Substitutions in a minibinder against a PilZ domain-containing protein

Target, a PilZ domain-containing protein from Nitrospirota: MEQEQRQNQRFPVRFRSSFTSLNIVGGDGALVDLSLRGCRIDSAVEVRPGTSLELRIQVSEDEPPLRAQEAVVRWSRPRQFGLEFVTLAPEEWARLQHTVTQLELHPYQRVAADGDSQAA

Starting binder: SREILREIARSLEEISRTVPLSFPSKQILIQSQDLIERGNVKKAEKYFGYFLKFVEQDEIRRLLNQ

Backbone model:
């Protein structure tokens, strides 16, 4: 199995998130998938491709939000956009890697393809 | 010092040529190189330490997949 292919693997999730931009555009959304490279977010906030956002993701109720200092909008459509992670502190990279590893090891926790959902 | 920064830069380049890097490792590499360009010795040394740890984890994950 190629390392690049595994790093691009996306896992269904339902994490709460908040984001801000240099233009003081703030908003909330829910992650619908996650990978080591980025995520997709459901949100009513409109963003343009190329916009840089600071992103906070609640991956666990018992921990502080996972923080990306910079994520770039790669595409946008009504009520959903895709982000690529650009800048995280090394500790946050480790937290992201751990989260993705747990999702890979426990596929049914990501709602095991057949119908379980973390959030409505 | 500039000698420390040059040694870190050389090590980063050598490792990046010889070891396949995961996406997080590539991003930490870029962040480390930016710190070197800015002359921040203390943070460059810290980020280099993290880079080495992430590269080690990349190697371990590769071995476990085969």
């Amino acid at each position: 199995m190629e390392q690049e292919q595994r790093q691009n693997q996306r896992f269904p999730v339902r994490f709460r998130s908040s984001f801000t931009s240099l233009n003081i555009v703030g908003g909330d959304g829910a992650l619908v998938d996650l990978s080591l490279r980025g995520c997709r977010i459901d949100s009513a906030v409109e963003v343009r491709p190329g916009t840089s956002l600071e992103l906070r993701i609640q991956v666990s109720e018992d921990e502080p939000p996972l923080r990306a200092q910079e994520a770039v909008v790669r595409w946008s459509r009504p009520r959903q956009f895709g982000l690529e992670f650009v800048t995280l502190a090394p500790e946050e990279w480790a937290r992201l890697q751990h989260t993705v590893t747990q999702l890979e090891l426990h596929p049914y926790q990501r709602v095991a393809a057949d119908g379980d959902s973390q959030a409505a | 010092s500039r000698e420390i920064l040059r040694e870190i830069a050389r090590s980063l380049e050598e490792i990046s040529r010889t070891v396949p890097l995961s996406f997080p490792s590539k991003q930490i590499l870029i962040q480390s190189q930016d710190l070197i360009e800015r002359g921040n010795v203390k943070k460059a040394e810290k980020y280099f330490g993290y880079f080495l740890k992430f590269v080690e984890q990349d190697e371990i994950r590769r071995l476990l997949n085969q």

Every structure and binding effect described here is predicted by computation rather than measured.

1. Q: What does Ile28→Phe do in the binder's second helix? A: It is predicted to weaken binding greatly, so the starting design remains the current lead. Ile28 rests against the target's Trp93, while the Phe variant cannot be placed reliably on the target. A rigid ring may be too large for the space beside Trp93, though there are no new contacts to confirm this.

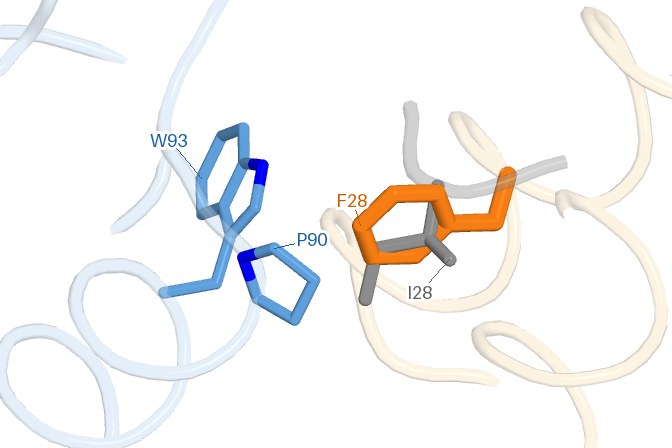
Ile28→Phe, with the old side chain in gray, the new one in orange and the target's Pro90 and Trp93 in blue. Dashes in these pictures mark polar contacts in a single prediction; a bond that most other predictions lack is treated as absent in the text.

2. Q: How does Phe54→Gln, in the binder's third helix, fare? A: Binding is predicted to weaken, and Phe54 stays. Its ring lies against the target's Trp93 and Ala94, and with Gln no dependable bound arrangement emerges. A polar amide is probably a poor cover for this nonpolar patch.

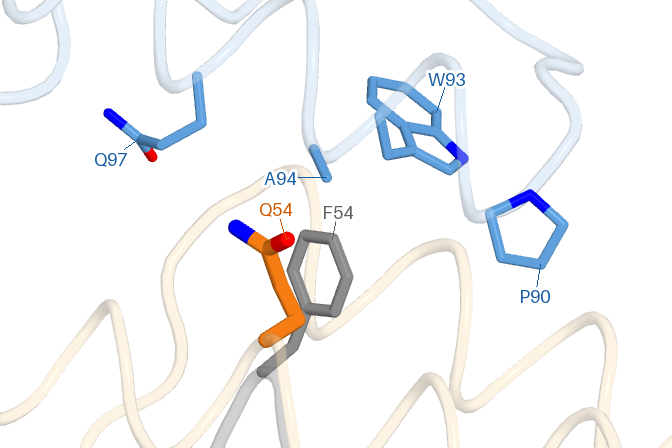
Phe54→Gln beside the target's Pro90, Trp93, Ala94 and Gln97.

3. Q: What follows from Phe23→Leu in the binder's second helix? A: The prediction is much weaker binding, and the substitution is dropped. Phe23 touches the target's Arg37 and Trp93, and its backbone hydrogen-bonds to Gln7. The Leu variant's placement is uncertain. Since Leu is also hydrophobic, the result suggests that the ring's reach or flat face matters.

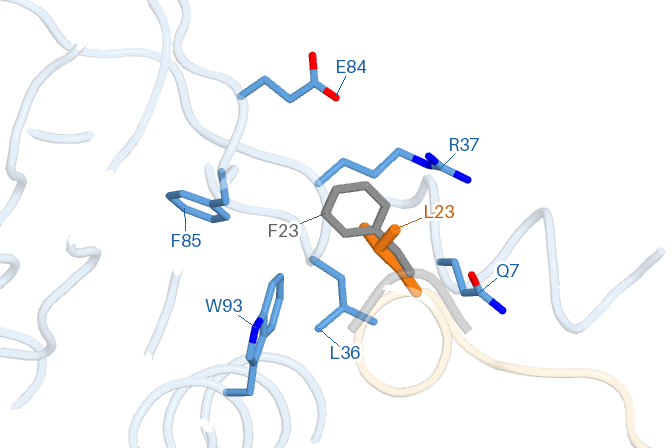
Phe23→Leu among target residues including Gln7, Arg37 and Trp93.

4. Q: What is the effect of Pro24→Ile, one residue along the binder? A: It is predicted to strengthen binding, and this design becomes the current lead. Pro24 meets the target's Leu36 and Trp93, whereas Ile24 keeps Trp93 and trades Leu36 for Gln97. The branched hydrocarbon may fit better along the target helix that carries Trp93 and Gln97. Replacing proline also restores a backbone NH, which could affect the binder's own helix.

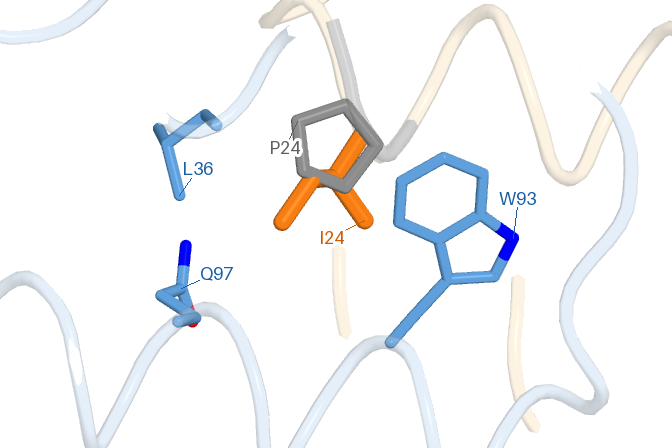
Pro24→Ile with the target's Leu36, Trp93 and Gln97.

5. Q: How does Ile24→Leu compare with the current lead? A: Predicted binding weakens, so Ile24 is retained. Leu still reaches the target's Trp93 and Gln97 and even adds Leu36, so the contacts alone do not explain the loss. The two side chains are isomers, which points to shape, perhaps Ile's branching close to the backbone.

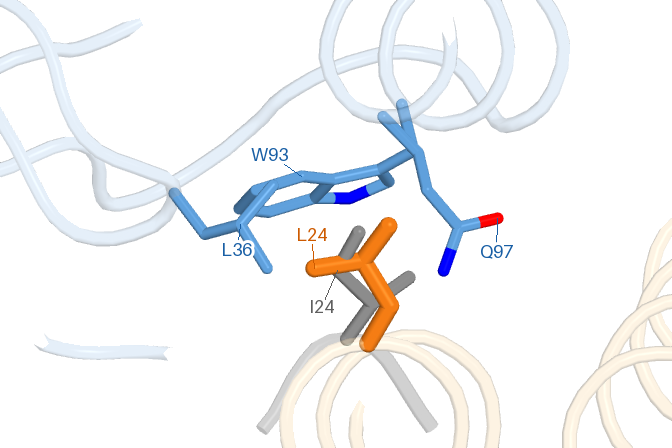
Ile24→Leu next to the target's Leu36, Trp93 and Gln97.

6. Q: What happens with Tyr47→Ile in the binder's third helix? A: This substitution is predicted to weaken binding and is set aside. Both side chains touch the target's Pro90, so the partner is unchanged. Aromatic rings often stack well on proline, and Tyr may offer a broader surface than Ile can.

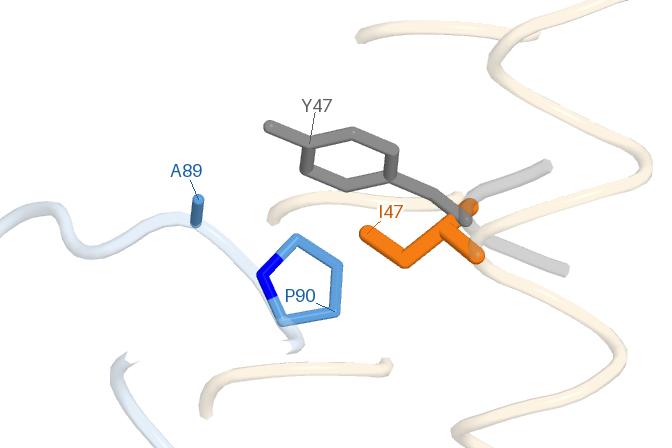
Tyr47→Ile near the target's Ala89 and Pro90.

7. Q: What does the binder's Phe54→Leu bring? A: It is predicted to weaken binding sharply, and the current lead stands. Phe54 covers the target's Trp93 and Ala94, but Leu makes no lasting contact with the target. The backbone hydrogen bond from binder Phe23 to target Gln7 also disappears. With Gln and Leu both falling short, this position seems to need the ring's size and shape as well as its hydrophobicity.

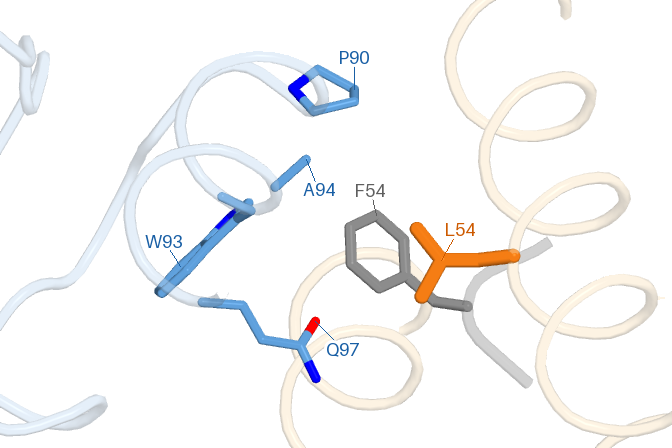
Phe54→Leu alongside the target's Pro90, Trp93, Ala94 and Gln97.

8. Q: How does the binder respond to Ile24→Arg? A: Far weaker binding is predicted, so Ile24 stays. Ile sits against the target's Trp93 and Gln97, while the Arg variant gives no trustworthy complex. A long, charged side chain is plausibly hard to accommodate where a compact nonpolar one fits.

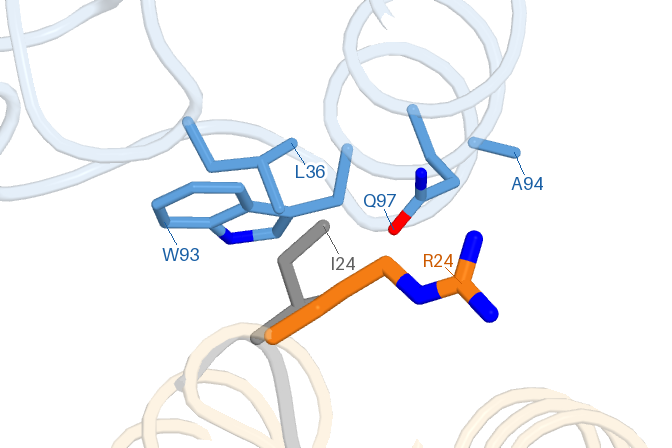
Ile24→Arg with the target's Leu36, Trp93, Ala94 and Gln97.

9. Q: What comes of Tyr50→Met in the binder's third helix? A: The substitution is predicted to weaken binding and is not kept. Tyr50 lies across the target's Pro90 and Glu91 and hydrogen-bonds to Glu91. Met retains only Pro90. It has neither a ring nor a hydroxyl, and losing hold of Glu91 is a likely cost.

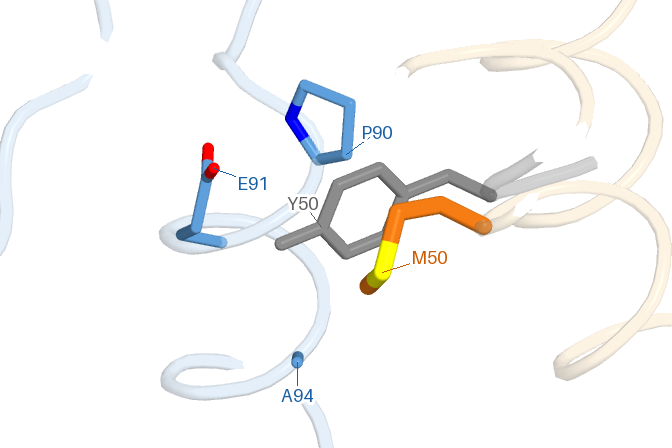
Tyr50→Met beside the target's Pro90, Glu91 and Ala94.

10. Q: What does Gln31→Tyr do in the binder's second helix? A: Binding is expected to weaken, and Gln31 remains. Gln touches the target's Thr87 and hydrogen-bonds to Trp93 and the Leu88 backbone, whereas Tyr leans on Ala89 and Pro90 without those bonds. Elsewhere, binder Tyr47 gains packing and a hydrogen bond with target Glu91, and binder Phe54 loses target Trp93. The gains apparently cannot replace an amide that both donates and accepts hydrogen bonds.

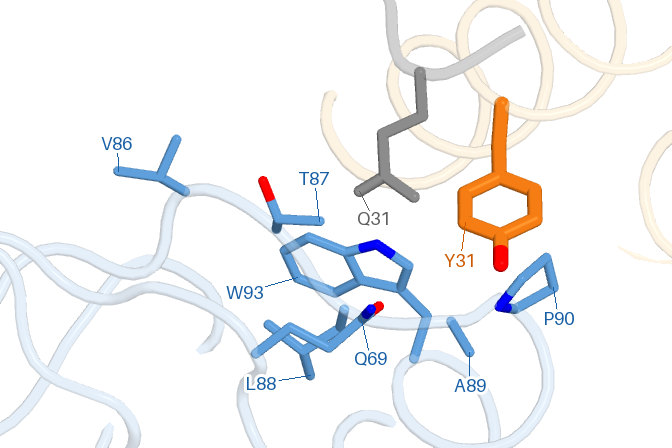
Gln31→Tyr among target residues including Thr87, Leu88, Ala89, Pro90 and Trp93.

11. Q: How does the binder's Ile24→Phe turn out? A: It is predicted to weaken binding severely, leaving the current lead in place. Ile's contacts with the target's Trp93 and Gln97 give way to a complex too uncertain to interpret. Ile outperforms Pro, Leu, Arg and Phe, and the largest of these do worst, which suggests a tight space with a preference for one shape.

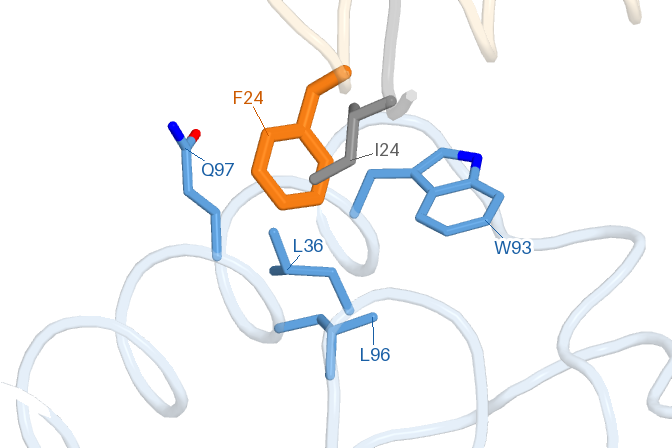
Ile24→Phe near the target's Leu36, Trp93, Leu96 and Gln97.

12. Q: What is the result of Phe23→Tyr in the binder? A: Binding is predicted to strengthen, and Tyr23 joins Ile24 in the current lead. The ring still meets the target's Arg37 and Trp93, although the Leu36 contact and the bond to Gln7 are absent in this model. Tyr now also touches the target's Glu84 and hydrogen-bonds to it and to the Phe85 backbone. The added hydroxyl probably anchors the ring to these polar groups.

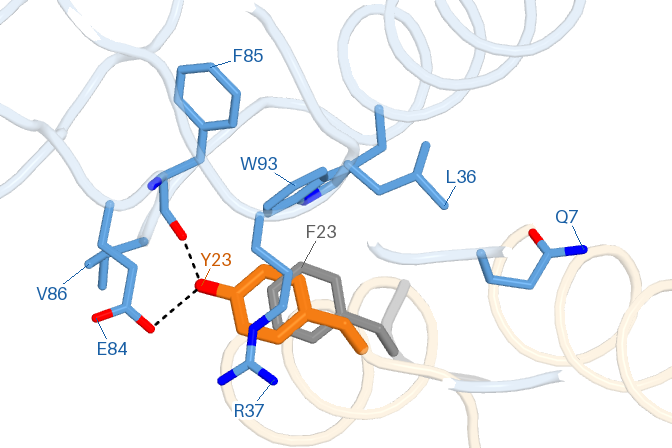
Phe23→Tyr with target residues including Arg37, Glu84, Phe85 and Trp93.

13. Q: What follows from Gln27→Arg in the binder's second helix? A: It is predicted to strengthen binding and is carried forward with Tyr23 and Ile24. Gln27 touches only the target's Trp93. Arg keeps that contact, lies against the target's Val86 and hydrogen-bonds to its backbone. The longer side chain seems able to run past the tryptophan and deliver a donor to a backbone carbonyl.

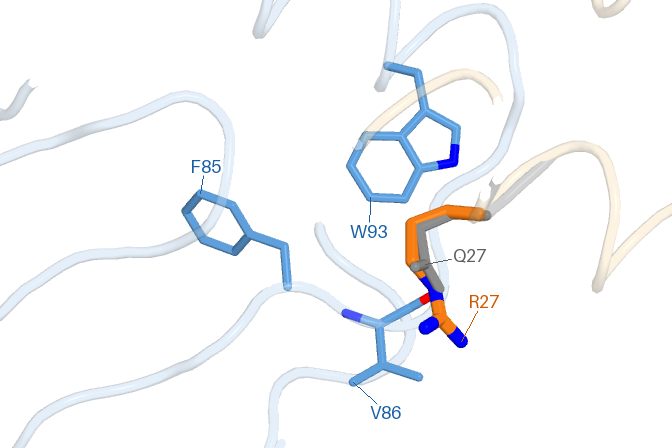
Gln27→Arg beside the target's Phe85, Val86 and Trp93.

14. Q: How does Phe54→Gln fare in this version of the binder? A: Predicted binding weakens greatly, and Phe54 is kept. Gln hydrogen-bonds to the target's Gln97 but gives up the ring's packing against Trp93, Ala94 and Gln97. Binder Tyr23 also loses its links to target Gln7 and Glu84. New contacts, from binder Tyr23 and Ile24 to target Leu36 and from binder Ile28 to target Pro90, suggest that the interface shifts without the ring.

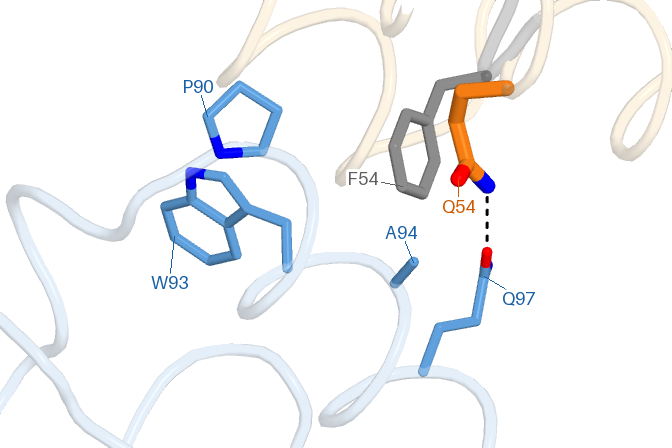
Phe54→Gln shown with the target's Pro90, Trp93, Ala94 and Gln97.

15. Q: What happens with Asp58→Ser in the binder's third helix? A: A large weakening of binding is predicted, so Asp58 stays. Asp only grazes the target's Gln3 and Ser has no consistent partner, so the local contacts do not account for so large an effect. Farther away, binder Tyr23 picks up target Leu36 but loses Glu84 and its bond to the Phe85 backbone. Asp58 may therefore support the interface indirectly.

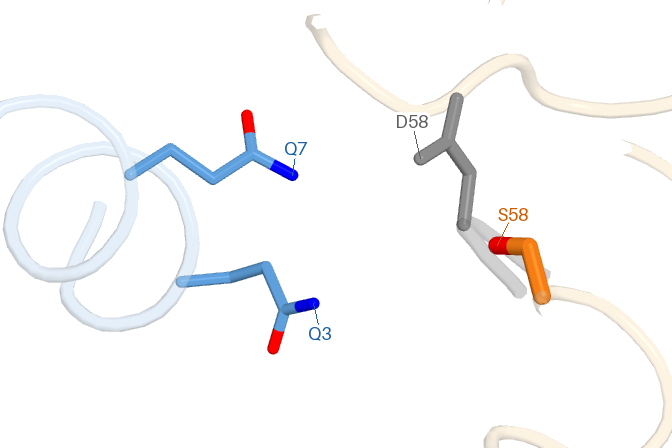
Asp58→Ser near the target's Gln3 and Gln7.

16. Q: What does Asn65→His do near the binder's C-terminus? A: Predicted binding is essentially unchanged, and the current lead keeps Asn65. Asn just brushes the target's Arg6, and His forms no persistent contact. This end of the third helix appears to contribute little with either side chain.

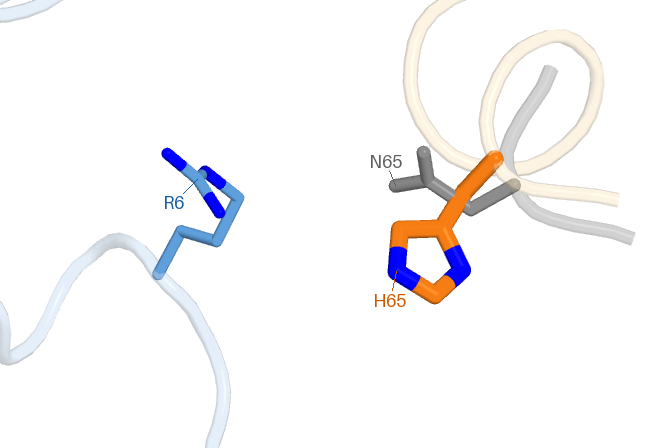
Asn65→His with the target's Arg6.

17. Q: What is the effect of Tyr23→Phe now that the binder carries Arg27? A: It is predicted to weaken binding, and Tyr23 remains. Phe holds on to the target's Arg37 and Trp93 but loses the Glu84 packing and the hydrogen bonds to Gln7, Glu84 and the Phe85 backbone. Target Gln97 gains a hydrogen bond from binder Gln57 and loses contact with binder Ile24. Together with round 12, this supports a role for the hydroxyl.

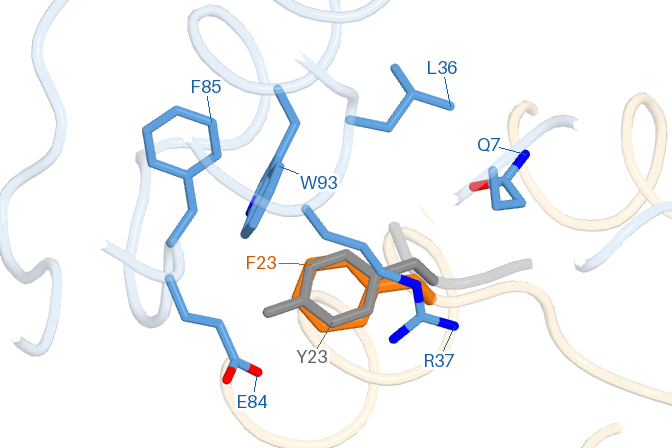
Tyr23→Phe among the target's Gln7, Leu36, Arg37, Glu84, Phe85 and Trp93.

18. Q: How does Arg27→Lys compare with the current lead? A: Weaker binding is predicted, and Arg27 is retained. Lys still touches the target's Trp93 but neither lies against Val86 nor bonds to its backbone. Binder Tyr23 also loses its packing against target Glu84. Both Arg and Lys are positive, so Arg's advantage probably lies in the reach and hydrogen-bonding geometry of its guanidinium group.

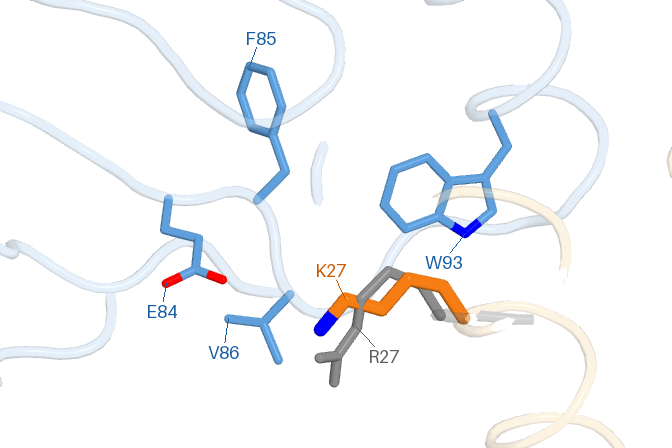
Arg27→Lys next to the target's Glu84, Phe85, Val86 and Trp93.

19. Q: What comes of the binder's Tyr50→Lys? A: It is predicted to weaken binding and is not adopted. Tyr50 spans the target's Pro90 and Glu91, while Lys touches only Pro90, despite a charge that could pair with the glutamate. Binder Tyr23 exchanges target Glu84 and Phe85 for packing against Gln7 and Leu36, and binder Ile28 gains target Pro90. As with Met, a flexible chain seems a poor replacement for the ring.

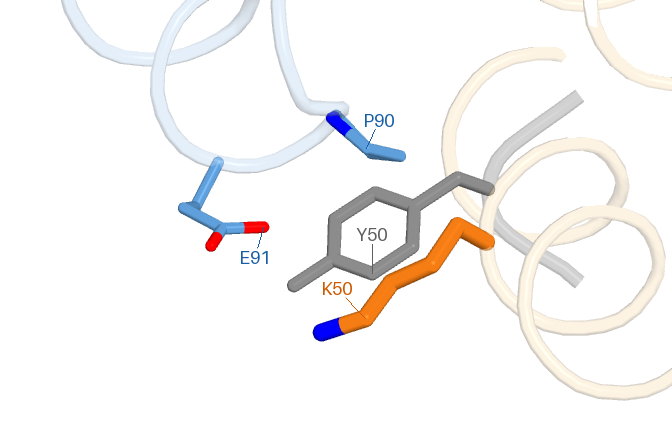
Tyr50→Lys beside the target's Pro90 and Glu91.

The best design overall carries Phe23→Tyr/Pro24→Ile/Gln27→Arg. It is predicted to bind far more strongly than the starting design, and its interface is modelled with confidence.

Final binder: SREILREIARSLEEISRTVPLSYISKRILIQSQDLIERGNVKKAEKYFGYFLKFVEQDEIRRLLNQ

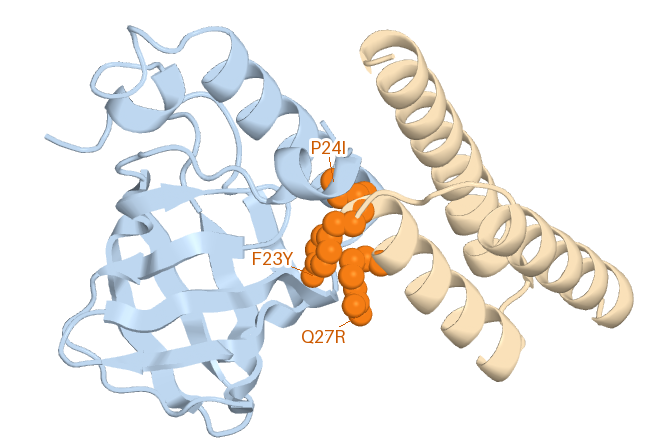
The whole final complex, with the target in pale blue, the binder in pale orange and the side chains of Phe23→Tyr/Pro24→Ile/Gln27→Arg as orange spheres.

The predictions favor a binder that surrounds the target's Trp93 with closely fitting side chains and makes hydrogen bonds to the nearby stretch from Glu84 to Leu88. On the binder's second helix, position 23 does best with Tyr, whose ring meets target Arg37 and Trp93 and whose hydroxyl can reach Glu84 and the Phe85 backbone. Binder positions 24 and 28 favor compact, branched Ile. Binder Arg27 and Gln31 supply hydrogen bonds to the target backbone at Val86 and Leu88, respectively.

On the binder's third helix, the predictions favor aromatic rings: Tyr47 on target Pro90, Tyr50 across Pro90 and Glu91, and Phe54 over Trp93, Ala94 and Gln97. In the final model, binder Lys46 also forms a salt bridge with target Glu91 and binder Arg61 hydrogen-bonds to target Gln97, though no round tests either. Binder Asp58 is favored over Ser despite having little direct contact.

The substitutions to avoid in the binder, by these predictions, are bulky side chains at 24 or 28, nonaromatic ones at 23, 47, 50 or 54, and replacements at 27 or 31 that give up the hydrogen bonds to the target's backbone. Even close relatives, such as Leu for Ile24 or Lys for Arg27, are predicted to weaken binding, so matching hydrophobicity or charge appears insufficient without matching shape and reach.